The starting design is an antibody Fv that is modelled lying across a helical face of a DUF3958 family protein from Enterococcus, with loops from both its heavy and light chains in contact.

The target sequence is: MSNENKTINQWDELSLEERKIENAMDEATEMKRKIARIEDEYEELFAHTTHLAERLDKFSKNESDRYLFEDIQWQIRQKQKDVFHYLEDEKDTLQKELKELEDRDNEIFYEKKKMLVEEEYDGN

The starting design is: VH: QVQLQQWGAGLLKPSETLSLTCAVYGGSYSSSYWSWIRQPPGKGLEWIGEIITRRITIYNPSLKSRVTISVDTSKNQFSLKLSSVTAADTAVYYCARHFYDGGHDYIENWGQGTLVTVSS VL: DVVMTQSPLSLPVTPGEPASISCRSSQSYLFSSGKDRLDWYLQKPGQSPQLLIYLASNRFSGVPDRFSGSGSGTDFTLKISRVEAEDVGVYYCMQQTAFTSTFGQGTKVEIK

Predicted starting complex, target first:
Amino acid sequence: MSNENKTINQWDELSLEERKIENAMDEATEMKRKIARIEDEYEELFAHTTHLAERLDKFSKNESDRYLFEDIQWQIRQKQKDVFHYLEDEKDTLQKELKELEDRDNEIFYEKKKMLVEEEYDGN
Amino acid sequence: QVQLQQWGAGLLKPSETLSLTCAVYGGSYSSSYWSWIRQPPGKGLEWIGEIITRRITIYNPSLKSRVTISVDTSKNQFSLKLSSVTAADTAVYYCARHFYDGGHDYIENWGQGTLVTVSS
Amino acid sequence: DVVMTQSPLSLPVTPGEPASISCRSSQSYLFSSGKDRLDWYLQKPGQSPQLLIYLASNRFSGVPDRFSGSGSGTDFTLKISRVEAEDVGVYYCMQQTAFTSTFGQGTKVEIK
Repeated sequence: MSNENKTINQWDELSLEERKIENAMDEATEMKRKIARIEDEYEELFAHTTHLAERLDKFSKNESDRYLFEDIQWQIRQKQKDVFHYLEDEKDTLQKELKELEDRDNEIFYEKKKMLVEEEYDGN
Repeated sequence: QVQLQQWGAGLLKPSETLSLTCAVYGGSYSSSYWSWIRQPPGKGLEWIGEIITRRITIYNPSLKSRVTISVDTSKNQFSLKLSSVTAADTAVYYCARHFYDGGHDYIENWGQGTLVTVSS
Repeated sequence: DVVMTQSPLSLPVTPGEPASISCRSSQSYLFSSGKDRLDWYLQKPGQSPQLLIYLASNRFSGVPDRFSGSGSGTDFTLKISRVEAEDVGVYYCMQQTAFTSTFGQGTKVEIK
């Protein structure tokens, strides 16, 4: 009775942790999808902004306007690097989190499987 | 320490597509972006283009219509394709890693170089 | 668009003597932060290029003190206070612009 109560409590604790892990994995996966959508939106924004800047440069009427547009284009190039560096860093963080959650989920799977085998032997 | 190893076919006929691959060892994607640079025999360095993430590319305007740079993050590799080659595309091609952390931006690591010869 | 012009293109030197390499940007519209992002690379014979100087004046890790960079705006200089035999090769400046990165033509440094 005492050993079966300890086993049941351990099983219930592992099952609760397993559900929490699955929820965390779902949330991380959804965040990765959100980041992918944000990447697509920024790629489109930067492509549009670059195209607009190129057209305005063609129609600039003096050196002062040209200098201003070329400075803006430079800033856009640096912002592209900043934005995608940040988003890639966030994806790497989420991927590490997913790997850790997957590893723990596997540990729980094998621990539960071991408990089932031990229960079968005790029944003999 | 980051190391770059590159490979691809070194002898091409005119109109073929140049295809090179660069594998990255020991690198961090969050502080890195990737480029290709070439050097015709006896001449200077020419920047071909760069790829900041999997999707954002910037190419040398003189090559833009023929160039594709891509990344395979599952293999830690990036590649160069240059279509419709001519003898003018004969060069040593280098892959390169840029270090970037918001305040620094420079080429820190270079591949060993691959000579690509386009027969006339 | 932007042209980076190095001078001289060939620089024969006597070991122990100083050397100086100039790099100029063709366009003055580059703002100071962009112009200060001028890098210097050395390509030794038979080797891939290697970084010497970044942000116009900062020596990269492991680069000897005899190398120094200076300049701002459109005019930049790399100096070698005393050339050694291992310093032979082609020196390139490089600057990022709005939509490209541009190398200078190179300066070949050789021992006389």

Every structure and every effect on binding described here is a computational prediction, not a measurement. Residues are numbered sequentially along each chain, and those of the binder are marked heavy or light.

Two basic target residues occupy the middle of the site. Target Arg77 forms a salt bridge with heavy Glu50, while target Lys81 pairs with heavy Asp105 and is surrounded by heavy Tyr33, Ile52 and Tyr100. On one side, the second heavy loop reaches target Asp40, Glu43 and Phe84. On the other, the light chain covers target Glu70, Asp71, Gln73 and Trp74. Each trial modifies the best design so far, called the parent sequence, and is compared with it.

The first trial combines light Y29F and light T97I, and is predicted to be harmful. Without its hydroxyl, the ring at light 29 only grazes target Glu70, and the backbone hydrogen bond from light 97 moves from target Arg77 to Trp74. Light Gln96 also loses its hold on target Trp74 and Lys81, suggesting that the third light loop sits less well.

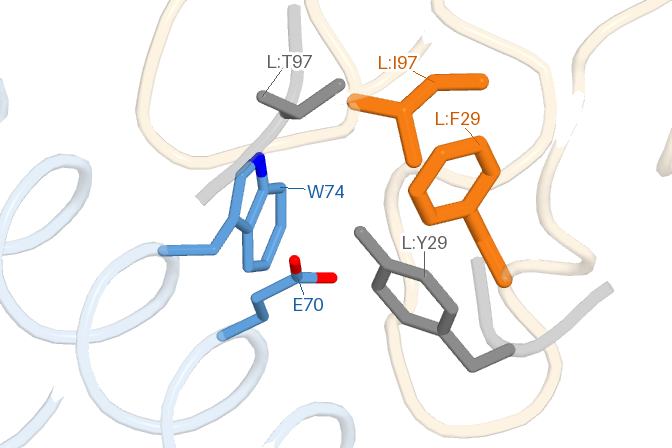
Light Y29F and T97I are shown near target Glu70 and Trp74, with old side chains gray, new ones orange and target residues blue. Dashes in these pictures mark polar contacts in a single prediction; the description keeps to bonds found in a majority of the models.

With heavy R54I and I56S, the modelled interaction is about unchanged. The first swap removes a positive charge near target Lys91. The second gives up packing against target Glu43 and Phe84 for a hydrogen bond to target Gln80. Gains and losses may cancel, and neither swap is kept.

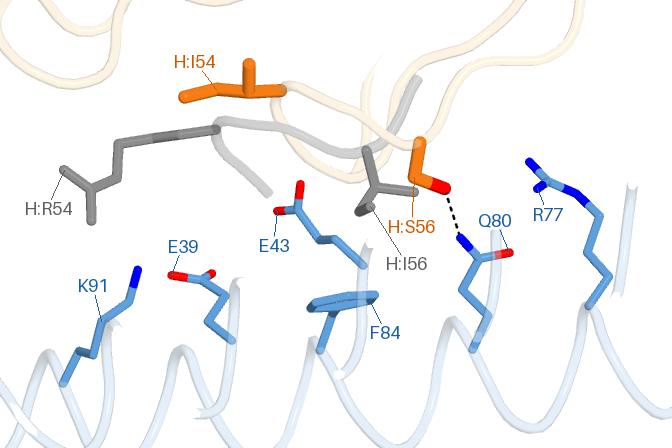
Heavy R54I and I56S appear with target Glu39, Glu43, Arg77, Gln80, Phe84 and Lys91.

Heavy I52P with I56L is predicted to be harmless, though no better. The proline still rests against target Lys81, while the leucine moves from target Glu43 and Phe84 to Arg77 and Gln80. Heavy Arg54 gains a salt bridge to target Asp92, but heavy Glu50 loses its own to target Arg77. The parent sequence stands.

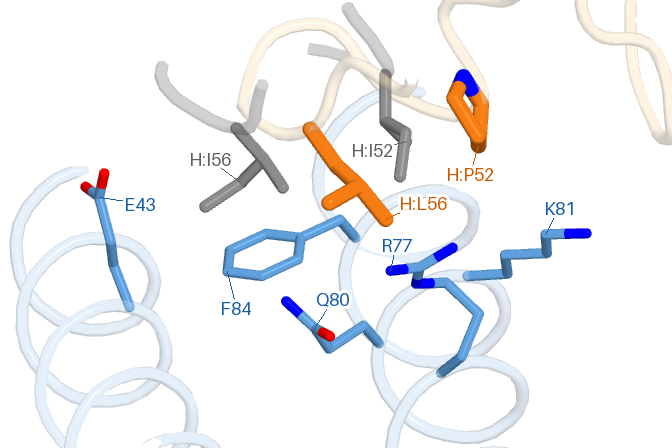
Heavy I52P and I56L are drawn among target Glu43, Arg77, Gln80, Lys81 and Phe84.

Heavy Y100D and light T97D together make the modelled interaction much weaker. The variant cannot be placed reliably, so its contacts are unknown. In the parent sequence, heavy Tyr100 lies against target Lys81, Asp82 and His85 and hydrogen bonds to that aspartate. A carboxylate here could be repelled by target Asp82, although the new light-chain charge may also contribute.

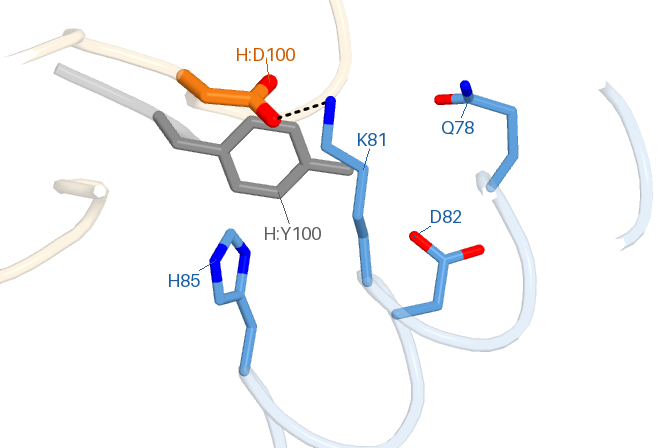
Heavy Y100D is shown with target Gln78, Lys81, Asp82 and His85.

The next trial, heavy R55Q with Y100R, is predicted to be neutral and is not carried forward. The glutamine trades a salt bridge with target Asp40 for a hydrogen bond to target Glu43. The new arginine pairs with target Asp82 and bonds to target Gln78, but its closeness to the positive target Lys81 may offset those gains.

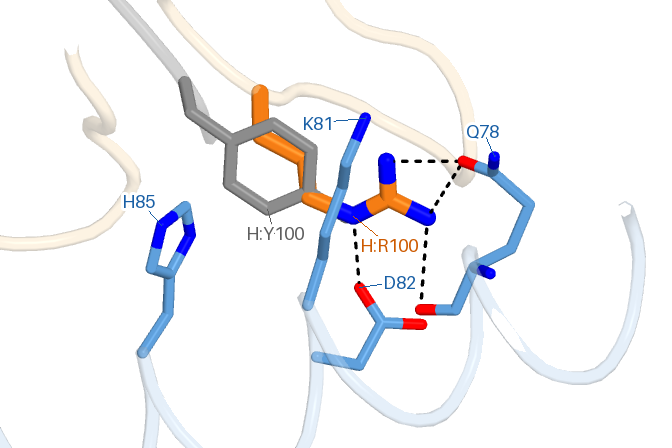
Target Gln78, Lys81, Asp82 and His85 are drawn around heavy Y100R.

Swapping in heavy R54V and light A98P weakens the modelled interaction, and no dependable pose emerges. Light Ala98 had rested on target Gln73, in a loop whose backbone bonds to target Arg77. Proline restricts the backbone and removes an amide hydrogen, so it could disturb this arrangement, but its effect cannot be separated from that of the valine.

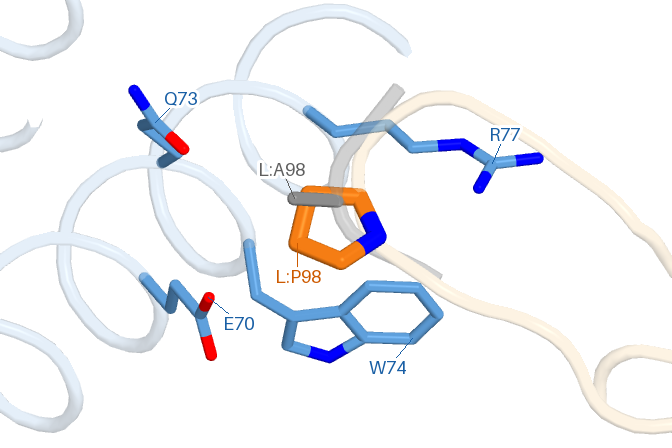
Light A98P appears beside target Glu70, Gln73, Trp74 and Arg77.

Heavy Y100N and light R37F leave predicted binding much as it was. The asparagine keeps contact with target Lys81 and hydrogen bonds to target Gln78 in place of Asp82. The phenylalanine lies against target Trp74, as the arginine did. An aromatic ring at heavy 100 therefore seems dispensable, though the parent sequence is retained.

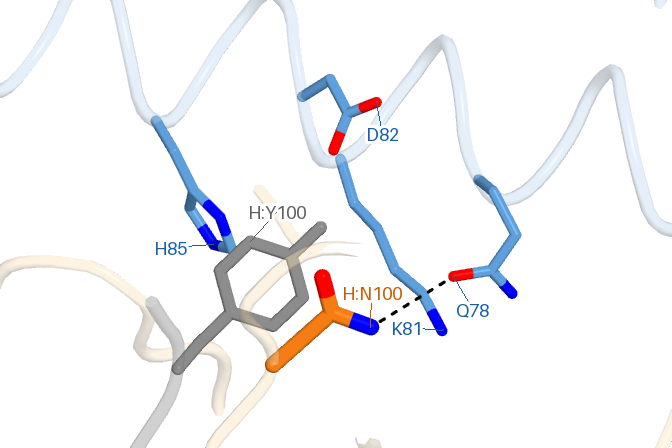
Heavy Y100N is drawn with target Gln78, Lys81, Asp82 and His85.

Pairing heavy D105Y with light F99L is predicted to be very harmful. With no trustworthy pose, only the old contacts offer an explanation. One swap removes the acidic partner of target Lys81, and the other removes a ring that lay on target Gln73. Either loss could matter.

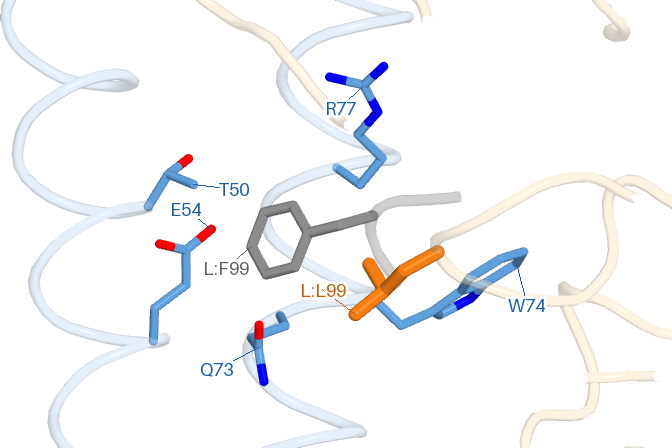
Light F99L is shown with target Thr50, Glu54, Gln73, Trp74 and Arg77.

With heavy I52L and T53S, the modelled interaction gets stronger. The leucine preserves packing against target Lys81, while the serine stays on target Phe84 and adds a hydrogen bond to target Glu43. Nearby, heavy Ile56 reaches target Phe46, and heavy Ser30 and Ser31 engage target Glu88 and His85, although heavy Arg55 loses its bridge to target Asp40. Both swaps remove a branch next to the backbone, which may let the loop settle more closely against the helices. The pair enters the parent sequence.

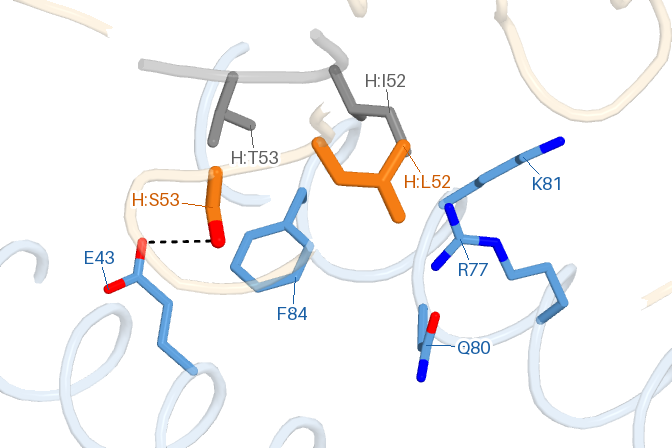
Heavy I52L and T53S appear with target Glu43, Arg77, Gln80, Lys81 and Phe84.

Heavy L52N with Y100H makes the modelled interaction far weaker, leaving no reliable placement. Both original side chains packed against target Lys81. Smaller, more polar replacements may cover the hydrocarbon stem of that lysine poorly, but this trial does not show which swap matters more.

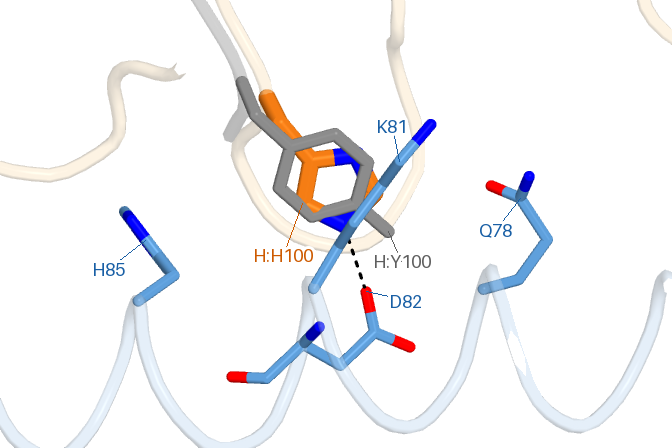
Heavy Y100H is shown beside target Gln78, Lys81, Asp82 and His85.

The combination of heavy R54Y and light S28W is predicted to be strongly harmful. In the current parent sequence, heavy Arg54 forms salt bridges with target Asp40 and Glu43, whereas the tyrosine merely leans on the glutamate. The tryptophan finds no steady partner where serine had brushed target Tyr67. The first heavy loop also loses contacts with target His85 and Glu88, so the cost may extend beyond the missing charge.

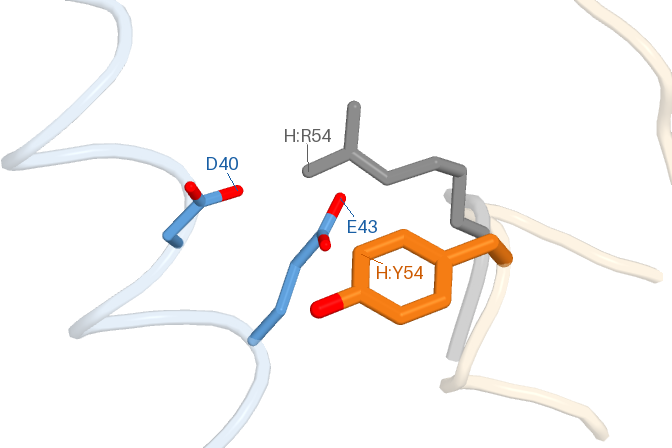
Heavy R54Y is drawn with target Asp40 and Glu43.

For heavy I56S with light T97S, the prediction is essentially no change. Heavy 56 exchanges packing against target Glu43, Phe46, Ala47 and Phe84 for a hydrogen bond to target Gln80, the same bond serine made there before. Light 97 is only marginally in contact either way. The polar bond may compensate for the lost packing, but the swaps are not kept.

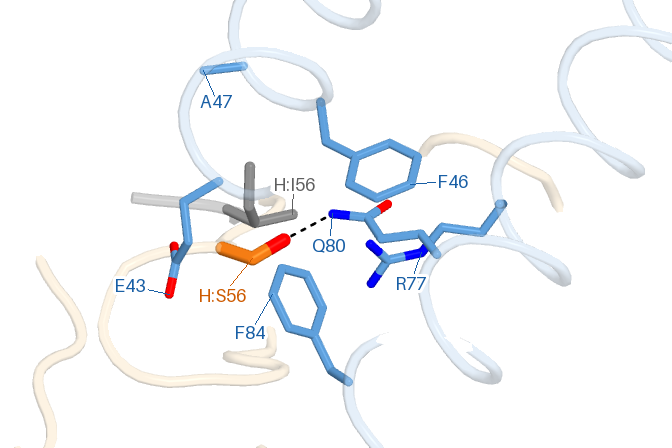
Heavy I56S appears among target Glu43, Phe46, Ala47, Arg77, Gln80 and Phe84.

Heavy S53R and R54L are predicted to be harmless, without displacing the parent sequence. The leucine gives up the salt bridges to target Asp40 and Glu43 but keeps a backbone bond to the latter. The new arginine lies along target Glu43 and Phe84 and pairs with target Glu88. Arginine at heavy 54 thus appears replaceable, at least when its neighbour supplies a positive charge.

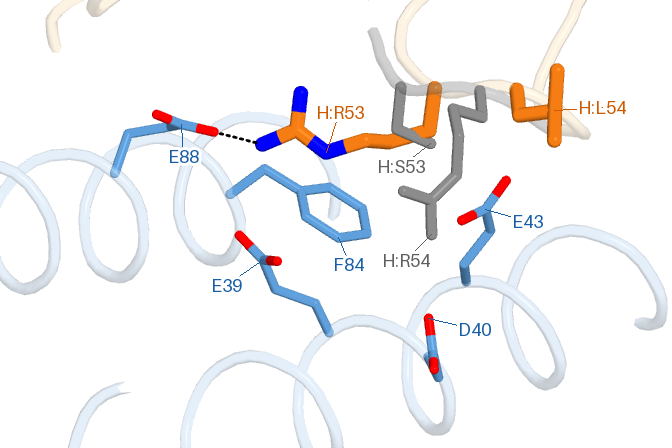
Heavy S53R and R54L are shown with target Glu39, Asp40, Glu43, Phe84 and Glu88.

After heavy D101Q and light Q27H, the modelled interaction gets weaker. Heavy 101 only skims target His85 before and after, and light 27 shifts its faint contact from target Glu70 to Glu63. Heavy Ser30 loses its packing against target Glu88, but these small changes do not clearly explain the result.

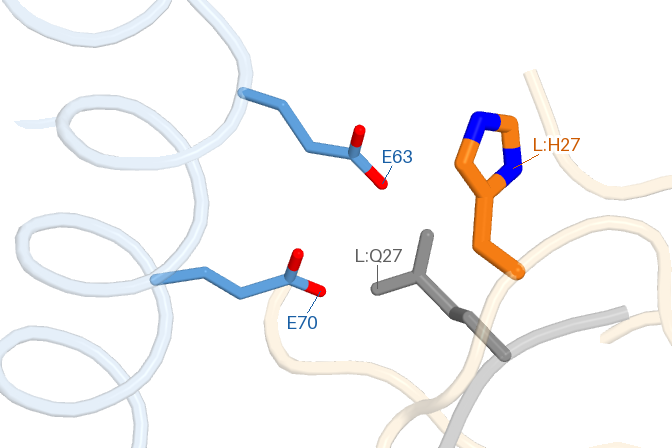
Light Q27H is drawn with target Glu63 and Glu70.

Heavy S30W together with I56V is predicted to be helpful. The valine, one carbon smaller than isoleucine, retains contact with target Glu43, Phe46, Ala47 and Phe84. The tryptophan only grazes target Glu88, against which the serine had packed. Valine may fit its patch more comfortably, but the contacts do not account for the gain, and neither swap can be credited alone. Both join the parent sequence.

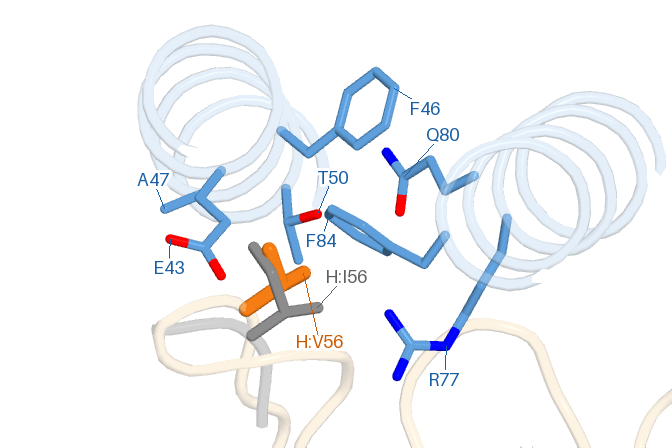
Heavy I56V appears with target Glu43, Phe46, Ala47, Thr50, Arg77, Gln80 and Phe84.

Heavy Y100H with light R37P has little predicted effect and is not retained. The histidine keeps the packing against target Lys81 and the hydrogen bond to target Asp82. The proline stays on target Trp74 but lacks the arginine's salt bridge to target Glu70. Tolerance of histidine here points to heavy L52N as the likelier cause of the earlier loss, although the backgrounds differ.

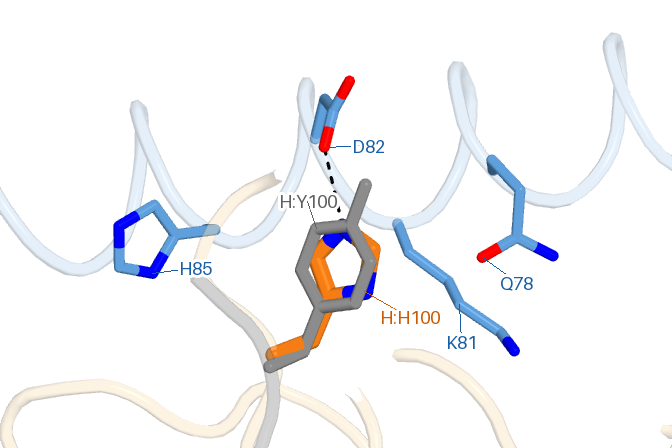
Target Gln78, Lys81, Asp82 and His85 are shown around heavy Y100H.

With heavy S31T and light Q27Y, the modelled interaction holds about steady, and the parent sequence stays. Heavy 31 moves its slight contact from target His85 to Glu88, and the tyrosine rests against target Tyr67 as the glutamine did. Neither swap seems to add much at these edges of the site.

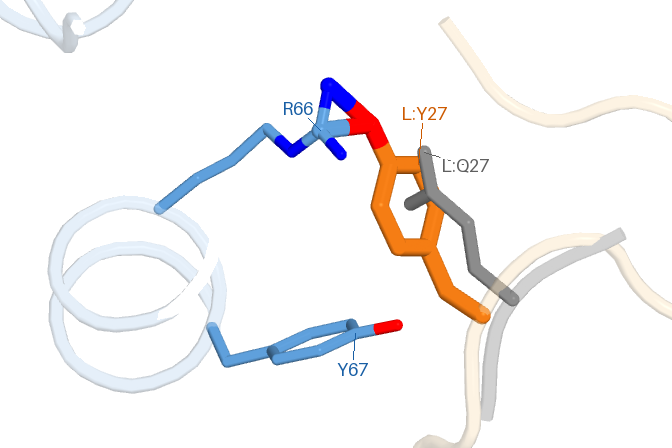
Light Q27Y is drawn beside target Arg66 and Tyr67.

The best design overall carries heavy S30W, I52L, T53S and I56V, with the light chain unchanged. Its modelled interaction is far stronger than that of the starting design, and its interface is predicted with moderate confidence.

Its sequence is: VH: QVQLQQWGAGLLKPSETLSLTCAVYGGSYWSSYWSWIRQPPGKGLEWIGEILSRRVTIYNPSLKSRVTISVDTSKNQFSLKLSSVTAADTAVYYCARHFYDGGHDYIENWGQGTLVTVSS VL: DVVMTQSPLSLPVTPGEPASISCRSSQSYLFSSGKDRLDWYLQKPGQSPQLLIYLASNRFSGVPDRFSGSGSGTDFTLKISRVEAEDVGVYYCMQQTAFTSTFGQGTKVEIK

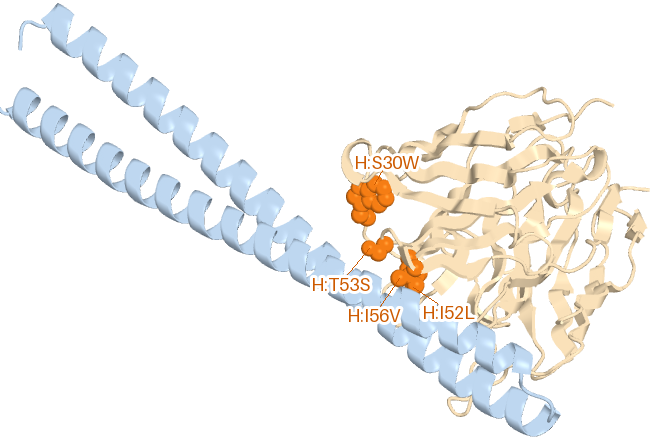
The whole final complex is shown with the target pale blue, the binder pale orange and the side chains that differ from the start as orange spheres.

Against this target, the predictions favor a binder that meets the central Arg77 and Lys81 of the target with acidic side chains, at heavy 50 and 105, and covers their stems with a nonpolar residue such as leucine at heavy 52. The rest of that loop does best with serine at heavy 53 bonding to target Glu43, positive charge near target Asp40 and Glu43, and a compact valine at heavy 56 against target Phe46, Ala47 and Phe84. Heavy 100 accepts varied side chains that lie against target Lys81 and bond to target Gln78 or Asp82. On the light chain, the favored design keeps Tyr29 on target Glu70, and Gln96, Ala98 and Phe99 over target Gln73 and Trp74.

Because all swaps came in pairs, the cautions are provisional. The predictions argue against an acid at heavy 100, asparagine at heavy 52, removal of the acid at heavy 105, and bulky aromatics placed together at heavy 54 and light 28. They also favor leaving light 97 to 99 largely alone, since only the conservative light T97S appeared in a trial with no predicted cost.